Reading a nanobody interface against a ribbon-helix-helix protein

A binder at this site must cover exposed aromatic and aliphatic side chains while accommodating the threonines, acids and bases among them. Burying the oily groups pays, but stripping water from the polar ones costs energy unless they find new partners. The target is a ribbon-helix-helix domain-containing protein from Rhodospirillales, possibly one domain of it, and the binder is a nanobody. All structures and effects here are predicted, and none comes from a binding measurement.

Target sequence: MTSLVSRNIYVNGRRTSMRLELEVWAALEEIGAREGMTTSTLCTFINKHPRRGSFTSVIRTFALLYYRELVTILEQNQRRDHAVAENLINRALTAIK

Starting nanobody: QVQLQESGGGLVQAGGSLRLSCAASRSSNKIIAFNWYRQPPGMQRELVATIFNRGFIMYADSVKGRFTISRDRARNTVYLQMNSLKPEDTGVYYCNADEADPKSDDIEEYWGQGTQVTVSS

The two are predicted to dock like this:
């Protein structure tokens, strides 16, 4: 994978340095905006849950699971556009590069 | 300030089911999540389940597949459906809510008084 980006955030009021892919940082910021909280607040909340493995591993998993659940909600509402679904693999492969 | 009141606890045999309710005194646009915690006898309180304001759900590994958290927005009530109960699920269950500001790193927590769940073998 691409390079990791190091950023400082606050977790439970303590300054913490983390290295995450830029895409993961962007996902955390987007999730925070959707949920009405800062990235630091979101990380603080994720830290409340029991975890296996490193904190950064839990964060990456959380981001993936969040969007998977969002897709499930959208599919239950039957709003999925077939044209968008057809292009998803191509879009994801392009973003990796 | 949000007041939380749990109900639905009781005594049940192993393998049974209970549904806990948590009534919130009001809605708030700053509430980001509701949580269920439990405190087993002689142990520390542990997080069981979370439902975010927009519907994302997380569970502790020990309850996945057996417990379901849900929310009725019209009644300002959060539920915990507990199936396939085991003696180790015994404890005081607490409802908890988190308030956050999109421009602040501060979290305000509100706690209910707790409801006892006892699972006999």
């Amino acid at each position: 994978m691409t390079s990791l980006v190091s950023r400082n955030i606050y977790v439970n009021g303590r300054r913490t340095s983390m290295r995450l892919e830029l895409e993961v940082w962007a996902a955390l910021e987007e999730i925070g905006a959707r949920e009405g909280m800062t990235t630091s607040t979101l990380c603080t909340f994720i830290n409340k849950h029991p975890r296996r493995g490193s904190f950064t591993s839990v964060i990456r998993t959380f981001a993936l699971l969040y969007y998977r659940e969002l897709v499930t909600i959208l599919e239950q509402n039957q709003r999925r556009d077939h044209a968008v679904a057809e292009n998803l693999i191509n879009r994801a492969l392009t973003a990796i590069k | 300030q949000v007041q939380l009141q749990e109900s639905g606890g009781g005594l049940v045999q192993a393998g049974g089911s209970l549904r806990l309710s948590c009534a919130a005194s009001r809605s708030s646009n700053k509430i980001i999540a509701f949580n269920w915690y439990r405190q087993p006898p002689g142990m520390q309180r542990e997080l069981v389940a979370t439902i975010f304001n927009r519907g994302f759900i997380m569970y502790a590994d020990s309850v996945k597949g057996r417990f379901t958290i849900s929310r009725d927005r019209a009644r300002n009530t959060v539920y915990l459906q507990m199936n396939s109960l085991k003696p180790e699920d015994t404890g005081v269950y607490y409802c908890n809510a988190d308030e956050a500001d999109p421009k602040s790193d501060d979290i305000e927590e509100y706690w209910g008084q707790g409801t006892q769940v006892t699972v006999s073998s």

Numbering runs sequentially along each chain, without an antibody scheme. The site is mostly helical, with the target's F45, F62, L65 and Y66 supplying hydrophobic surface and a loop contributing G36, M37 and T38. The nanobody meets it with all three binding loops (CDR1, CDR2 and CDR3) and some framework. Every change is to the binder, and each candidate is built on and compared with the reference, the best design so far.

The first candidate, D105→P in CDR3, renders the binder less potent at binding the target in the prediction. D105 forms a hydrogen bond with the target's T38, whereas the proline version cannot be placed on the target with confidence. Proline has no polar side chain and restricts the backbone, and either could matter. The starting design remains the reference.

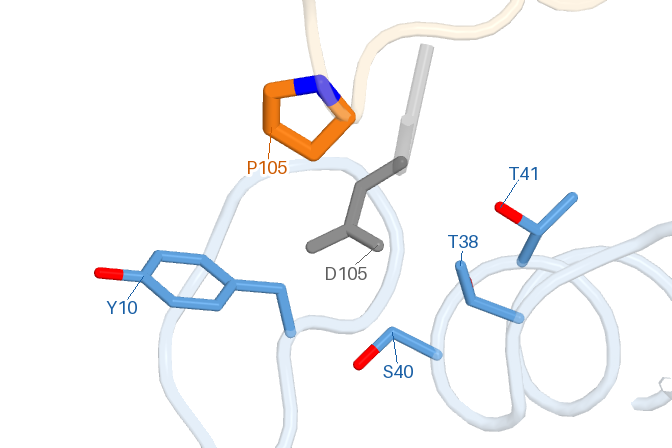
D105→P near the target's Y10, T38, S40 and T41, with the old side chain gray, the new one orange and target residues blue, as in all the close-ups. In every panel, a dashed line is a polar contact in that particular model; a bond that most other predictions lack is treated as absent in the text.

Predicted binding after N53→K + D98→N is stronger. In CDR2, N53 only grazes the target's E35, while K53 makes a backbone hydrogen bond with it. The neighboring R54 gains one too, although the binder's F52 loses its contact with E35. In CDR3, N98 stays against the target's F45 but gives up the salt bridge that D98 made with K48. That bridge appears dispensable here, though neither change can be credited alone. Both enter the reference.

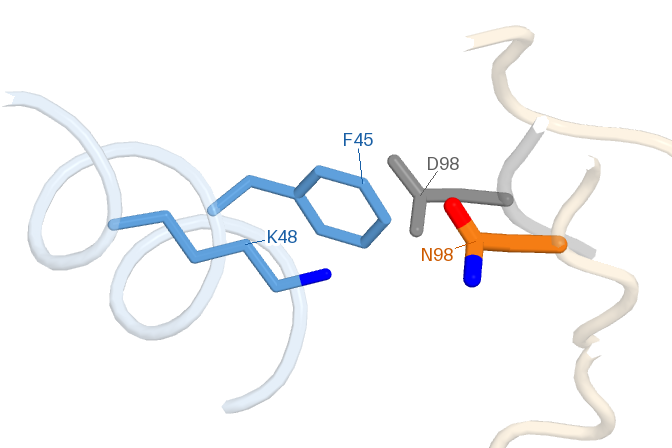
D98→N beside the target's F45 and K48.

It seems that D105→G, when placed in the reference, is unfavorable to predicted binding. Glycine loses the hydrogen bond to the target's T38 and only brushes T41, and the binder's P102 comes away from the target's G36. The aspartate may therefore help position this stretch of CDR3 as well as bonding to the target. D105 stays.

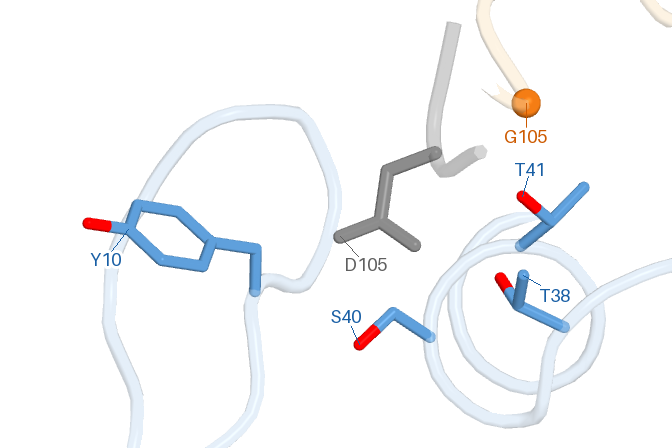
D105→G with the target's Y10, T38, S40 and T41.

I32→V in CDR1 renders the binder far more potent in the model. Both side chains lie against the target's G36, M37 and F45, so the contacts do not explain the gain. Valine keeps isoleucine's branched, hydrophobic character with one carbon fewer, and may simply fit a tight space more comfortably. V32 is carried forward.

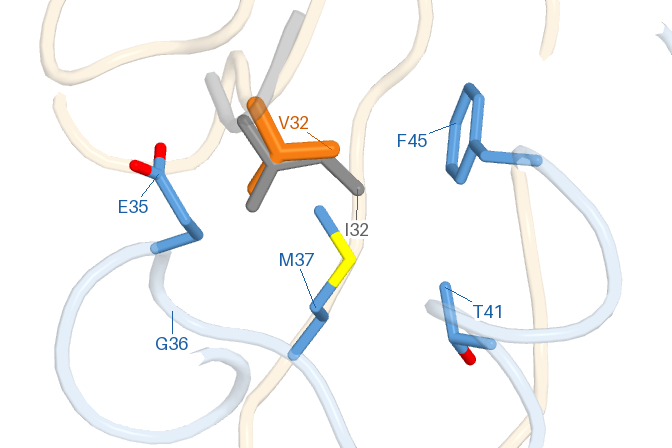
I32→V among the target's E35, G36, M37, T41 and F45.

Computed binding after V32→F + R54→Q is much weaker. F32 keeps the target's M37 and F45 but exchanges G36 for T41. Q54 retains the contacts with the target's R34 and E35, removes the closeness of two positive charges, and hydrogen-bonds to the R34 backbone. The binder's T50, F52 and K53 also gain contacts, while its L47 loses the target's K48. Much of this looks attractive, which shows that added contacts need not mean a better fit. Crowding at position 32 is plausible but unproven, and the reference stands.

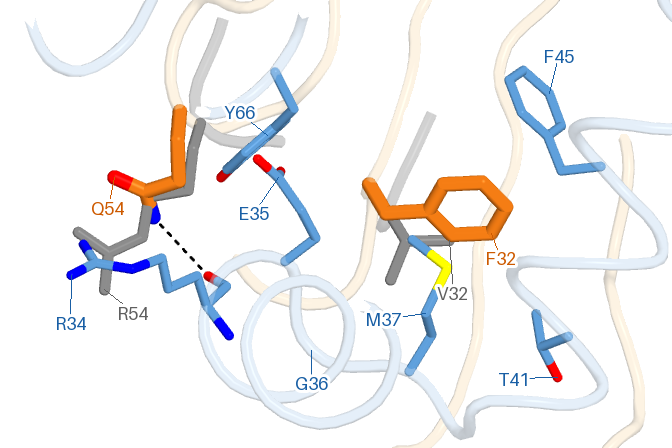
V32→F + R54→Q with the target's R34, E35, G36, M37, T41, F45 and Y66.

The CDR2 pair F52→K + M58→N appears strongly unfavorable to predicted binding. In the reference, F52 rests against the target's M37 and F45, and M58 against H49 and F62. With the replacements, no reliable bound arrangement emerges. Putting a charge and an amide over largely oily surface probably costs both burial and hydration, although the two changes cannot be separated. Neither is kept.

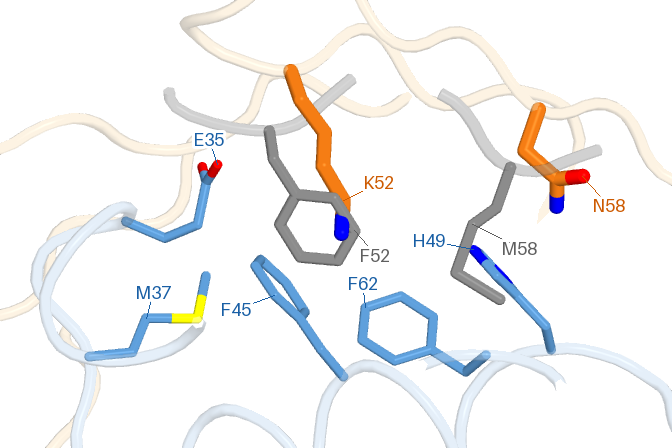
F52→K + M58→N near the target's E35, M37, F45, H49 and F62.

T50→S + S104→N renders the binder neither more nor less potent, as far as the prediction can tell. In CDR2, serine preserves threonine's hydroxyl and its hydrogen bond to the target's H49. In CDR3, position 104 merely skims the target's T38 and T41 with either side chain. The binder's F52 shifts from M37 to E35 and its A33 loses F45, with little net effect. The reference is unchanged.

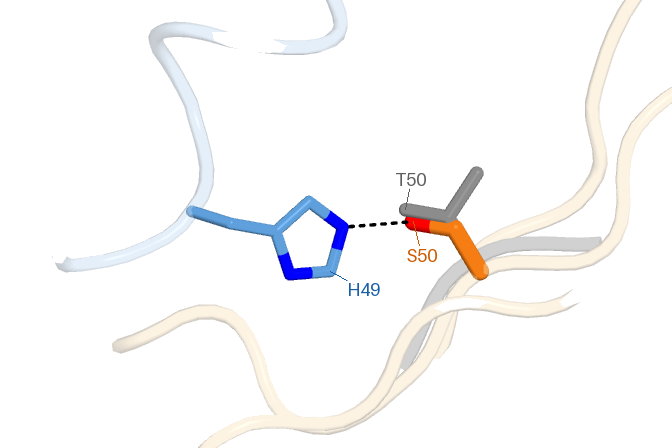
T50→S beside the target's H49.

Binding after A100→H + D105→S, both in CDR3, is expected to be much weaker. Where alanine hardly reaches the target, H100 contacts M37 and T41 and hydrogen-bonds to the latter. But S105 has no lasting contact to replace the bond with T38, and the binder's P102 and I107 lose the target's G36 and T44, respectively. The loop seems to sit differently, and the new hydrogen bond does not compensate. The pair is dropped.

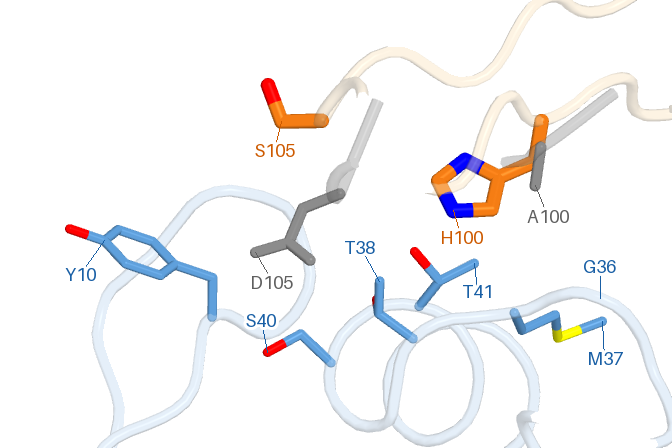
A100→H + D105→S with the target's Y10, G36, M37, T38, S40 and T41.

In the same loop, K103→L + D105→Y seems strongly unfavorable to modelled binding. Position 103 stays at the fringe of the target's T38. Y105 reaches the target's Y10 and S40 but abandons the T38 hydrogen bond. The leucine may contribute to the loss, yet the result agrees with the earlier replacements of D105 in suggesting that a short acid suits this spot. The reference keeps both original residues.

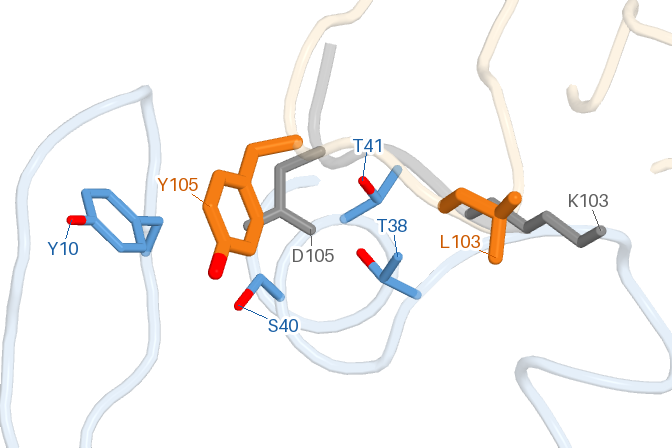
K103→L + D105→Y near the target's Y10, T38, S40 and T41.

V32→W + N98→W renders the binder far less potent in the computation. V32 and N98 both touch the target's F45, with V32 also meeting G36 and M37, whereas the double tryptophan yields no trustworthy placement. An aromatic target residue might seem to invite aromatic partners, but there may be no room for such large rings around it. The candidate is set aside.

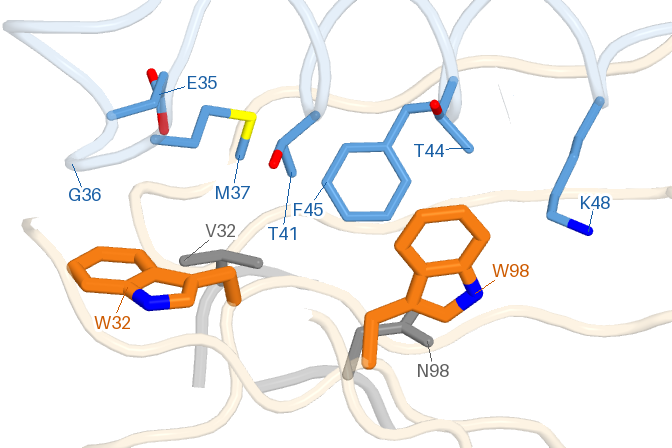
V32→W + N98→W with the target's E35, G36, M37, T41, T44, F45 and K48.

Predicted binding after F56→Y + I107→P is much weaker. In CDR2, Y56 keeps the target's F62, Y66 and E69 but loses L65. In CDR3, I107 spans the target's T41, T44 and F45, while proline reaches only T41. Proline could both uncover helix surface and bend the loop, though this candidate alone cannot apportion the loss. The reference holds.

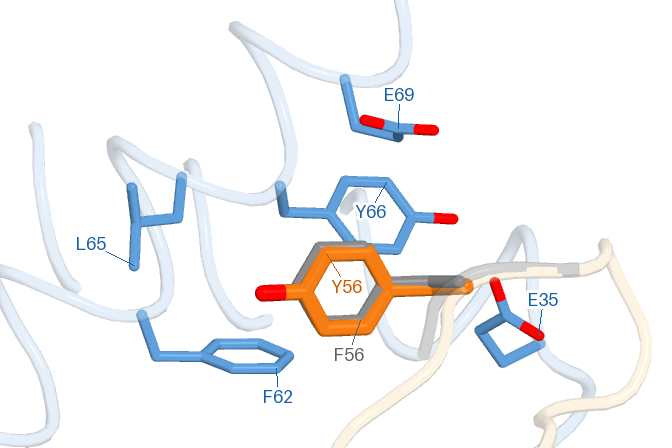
F56→Y near the target's E35, F62, L65, Y66 and E69.

It seems that N98→R + E109→I, placed in CDR3 of the reference, is very unfavorable to predicted binding. R98 keeps the target's F45 but also presses against K48, bringing like charges together. E109 lies just within reach of that lysine, whereas I109 makes no stable contact, and the binder's I107 loses the target's T44. Adding a base and removing an acid beside K48 suggests an electrostatic penalty. Neither change is adopted.

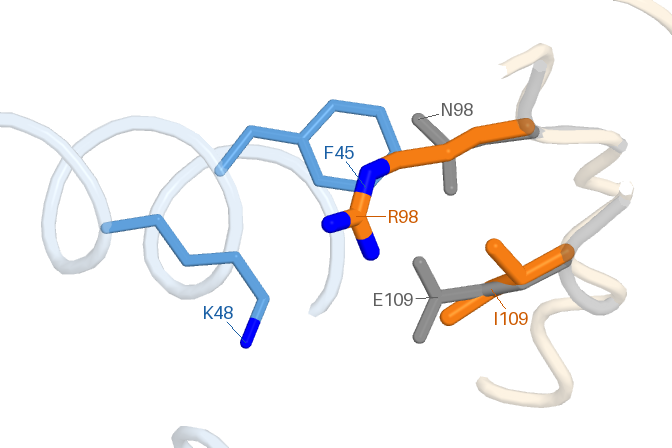
N98→R + E109→I beside the target's F45 and K48.

V32→W + P102→V renders the binder far less potent, according to the model. V32 and P102 both contact the target's G36 in the reference, and the altered binder has no dependable docked position. Losing the proline may loosen CDR3. Still, both candidates carrying W32 behave this way, which points toward excess bulk at that position without isolating it. The reference is retained.

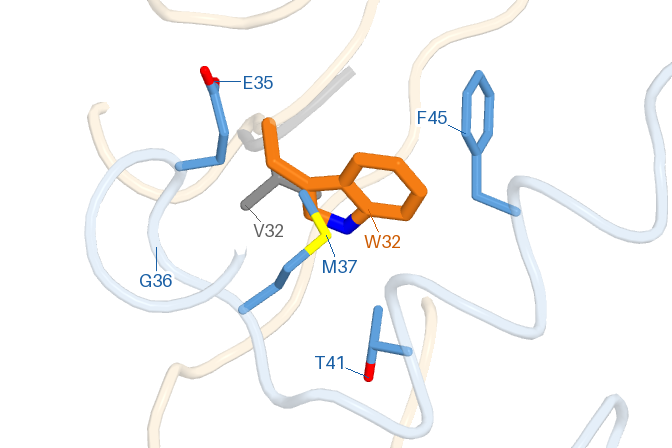
V32→W among the target's E35, G36, M37, T41 and F45.

Computed binding after R54→M + F56→W in CDR2 is much weaker. M54 keeps its contact and backbone hydrogen bond with the target's E35 but leaves R34. W56 touches the same F62, L65, Y66 and E69 as phenylalanine, while the binder's M58 loses the target's F62. The larger ring may displace its neighbor, or arginine's reach and charge may be missed. The contacts do not settle which, and the pair is discarded.

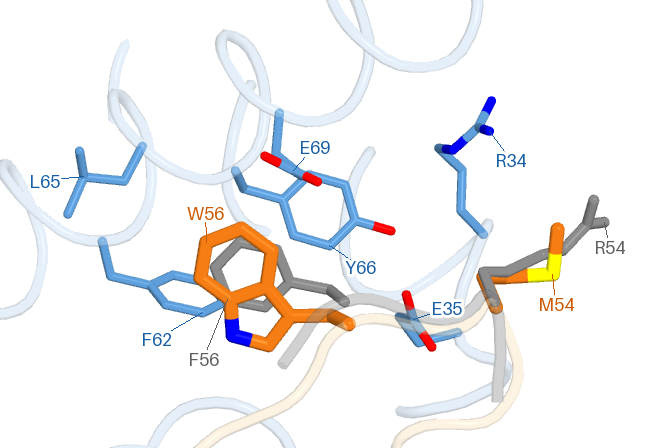
R54→M + F56→W with the target's R34, E35, F62, L65, Y66 and E69.

F56→Y on its own seems inconsequential for predicted binding. Tyrosine again loses the target's L65 but keeps a ring against F62, Y66 and E69, so the extra hydroxyl is tolerated. This suggests that the large loss with F56→Y + I107→P came mainly from the proline. With nothing gained, F56 stays.

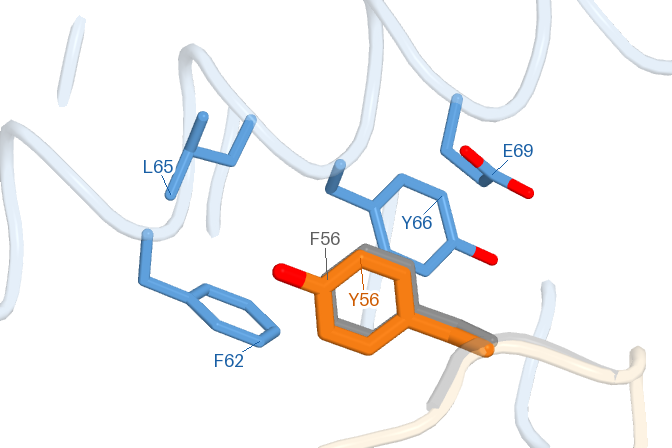
F56→Y beside the target's F62, L65, Y66 and E69.

A33→L in CDR1 renders the binder more potent in the prediction. Both residues touch the target's F45, but leucine offers more hydrophobic surface. The binder's F52 meanwhile leaves F45 and gains the target's E35 and L42. Leucine may fill spare room over the ring and let F52 settle elsewhere, so adjacent positions 32 and 33 appear to prefer different sizes. L33 joins the reference.

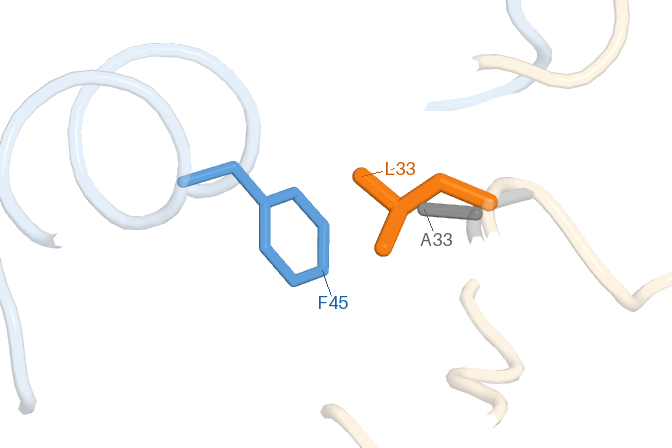
A33→L against the target's F45.

Binding after F56→I is predicted to be weaker. Isoleucine holds on to the target's Y66 and E69 but loses F62 and L65. Since tyrosine also lost L65 without evident cost, F62 is the more telling absence. Hydrophobicity alone seems insufficient without the reach and flat face of a ring. The reference keeps F56.

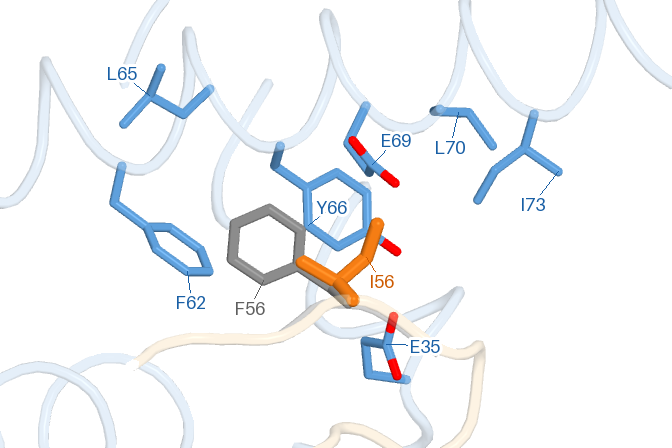
F56→I with the target's E35, F62, L65, Y66, E69, L70 and I73.

It appears that R54→Y + P102→N is unfavorable to modelled binding. Y54 keeps the contacts with the target's R34 and E35, including the backbone hydrogen bond, and removes the like-charge pairing with R34. In CDR3, position 102 moves from the target's G36 to M37. Relieving the apparent repulsion is again not enough, perhaps because arginine also suits the acidic E35, or because proline steadies its loop. Neither change is carried forward.

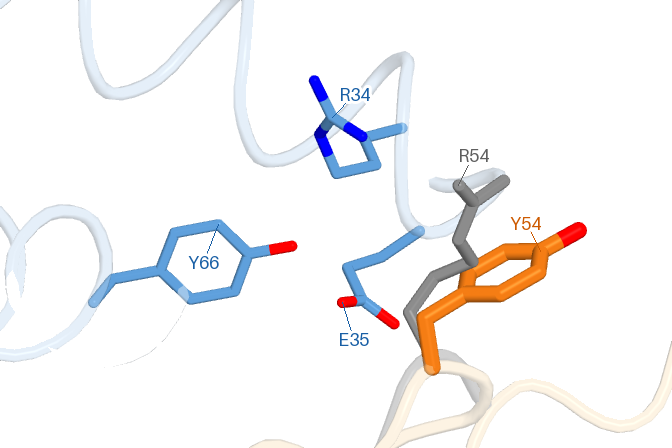
R54→Y near the target's R34, E35 and Y66.

F56→V renders the binder less potent in the computation. Like isoleucine, valine meets the target's Y66 and E69 but falls short of F62 and L65. The binder's R54 also trades its packing against the target's R34 for a hydrogen bond to that residue's backbone. The shared pattern supports the inference that position 56 needs a ring to span this patch, and the reference stands.

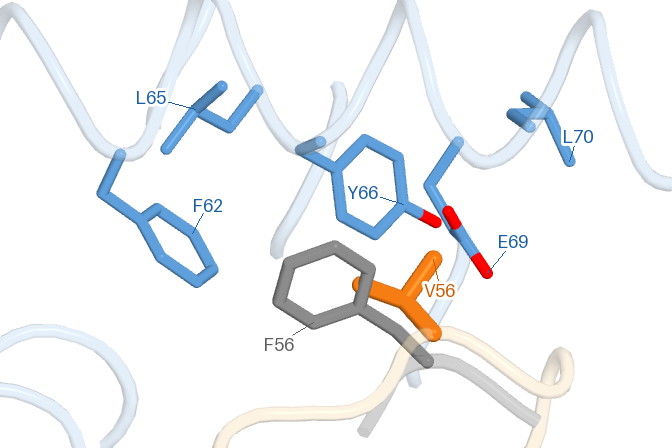
F56→V beside the target's F62, L65, Y66, E69 and L70.

The best design overall carries I32→V + A33→L + N53→K + D98→N. Its interface is modelled with confidence, and it is predicted to bind far more strongly than the starting nanobody.

Final nanobody: QVQLQESGGGLVQAGGSLRLSCAASRSSNKIVLFNWYRQPPGMQRELVATIFKRGFIMYADSVKGRFTISRDRARNTVYLQMNSLKPEDTGVYYCNANEADPKSDDIEEYWGQGTQVTVSS

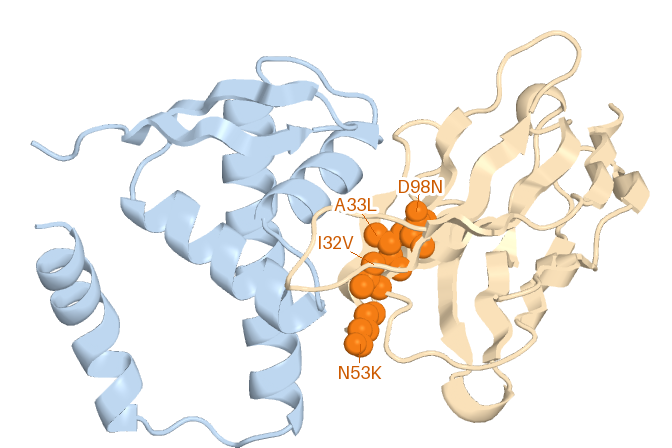
The whole final complex, with the target pale blue, the binder pale orange and side chains that differ from the start as orange spheres.

The predictions favor a closely fitted hydrophobic cover for the target's M37 and F45, with compact valine at binder position 32 and leucine at 33. Nearby, the binder's F52 covers the target's M37, L42 and F62, its M58 covers H49 and F62, and its I107 lies along T41, T44 and F45. Position 56 does best with phenylalanine or tyrosine reaching from the target's F62 to Y66 and E69. Among the polar contacts, the clearest preference is for D105 bonding to the target's T38. The binder's K53 and R54 make backbone hydrogen bonds with the target's E35, a hydroxyl at 50 serves H49, and neutral asparagine is acceptable at 98.

The predictions argue against replacing D105 or putting a branched aliphatic residue at 56. On the less certain evidence of paired changes, they also disfavor large rings at 32, polar replacements at 52 and 58, proline at 107, giving up R54 or P102, and positive charge facing the target's K48.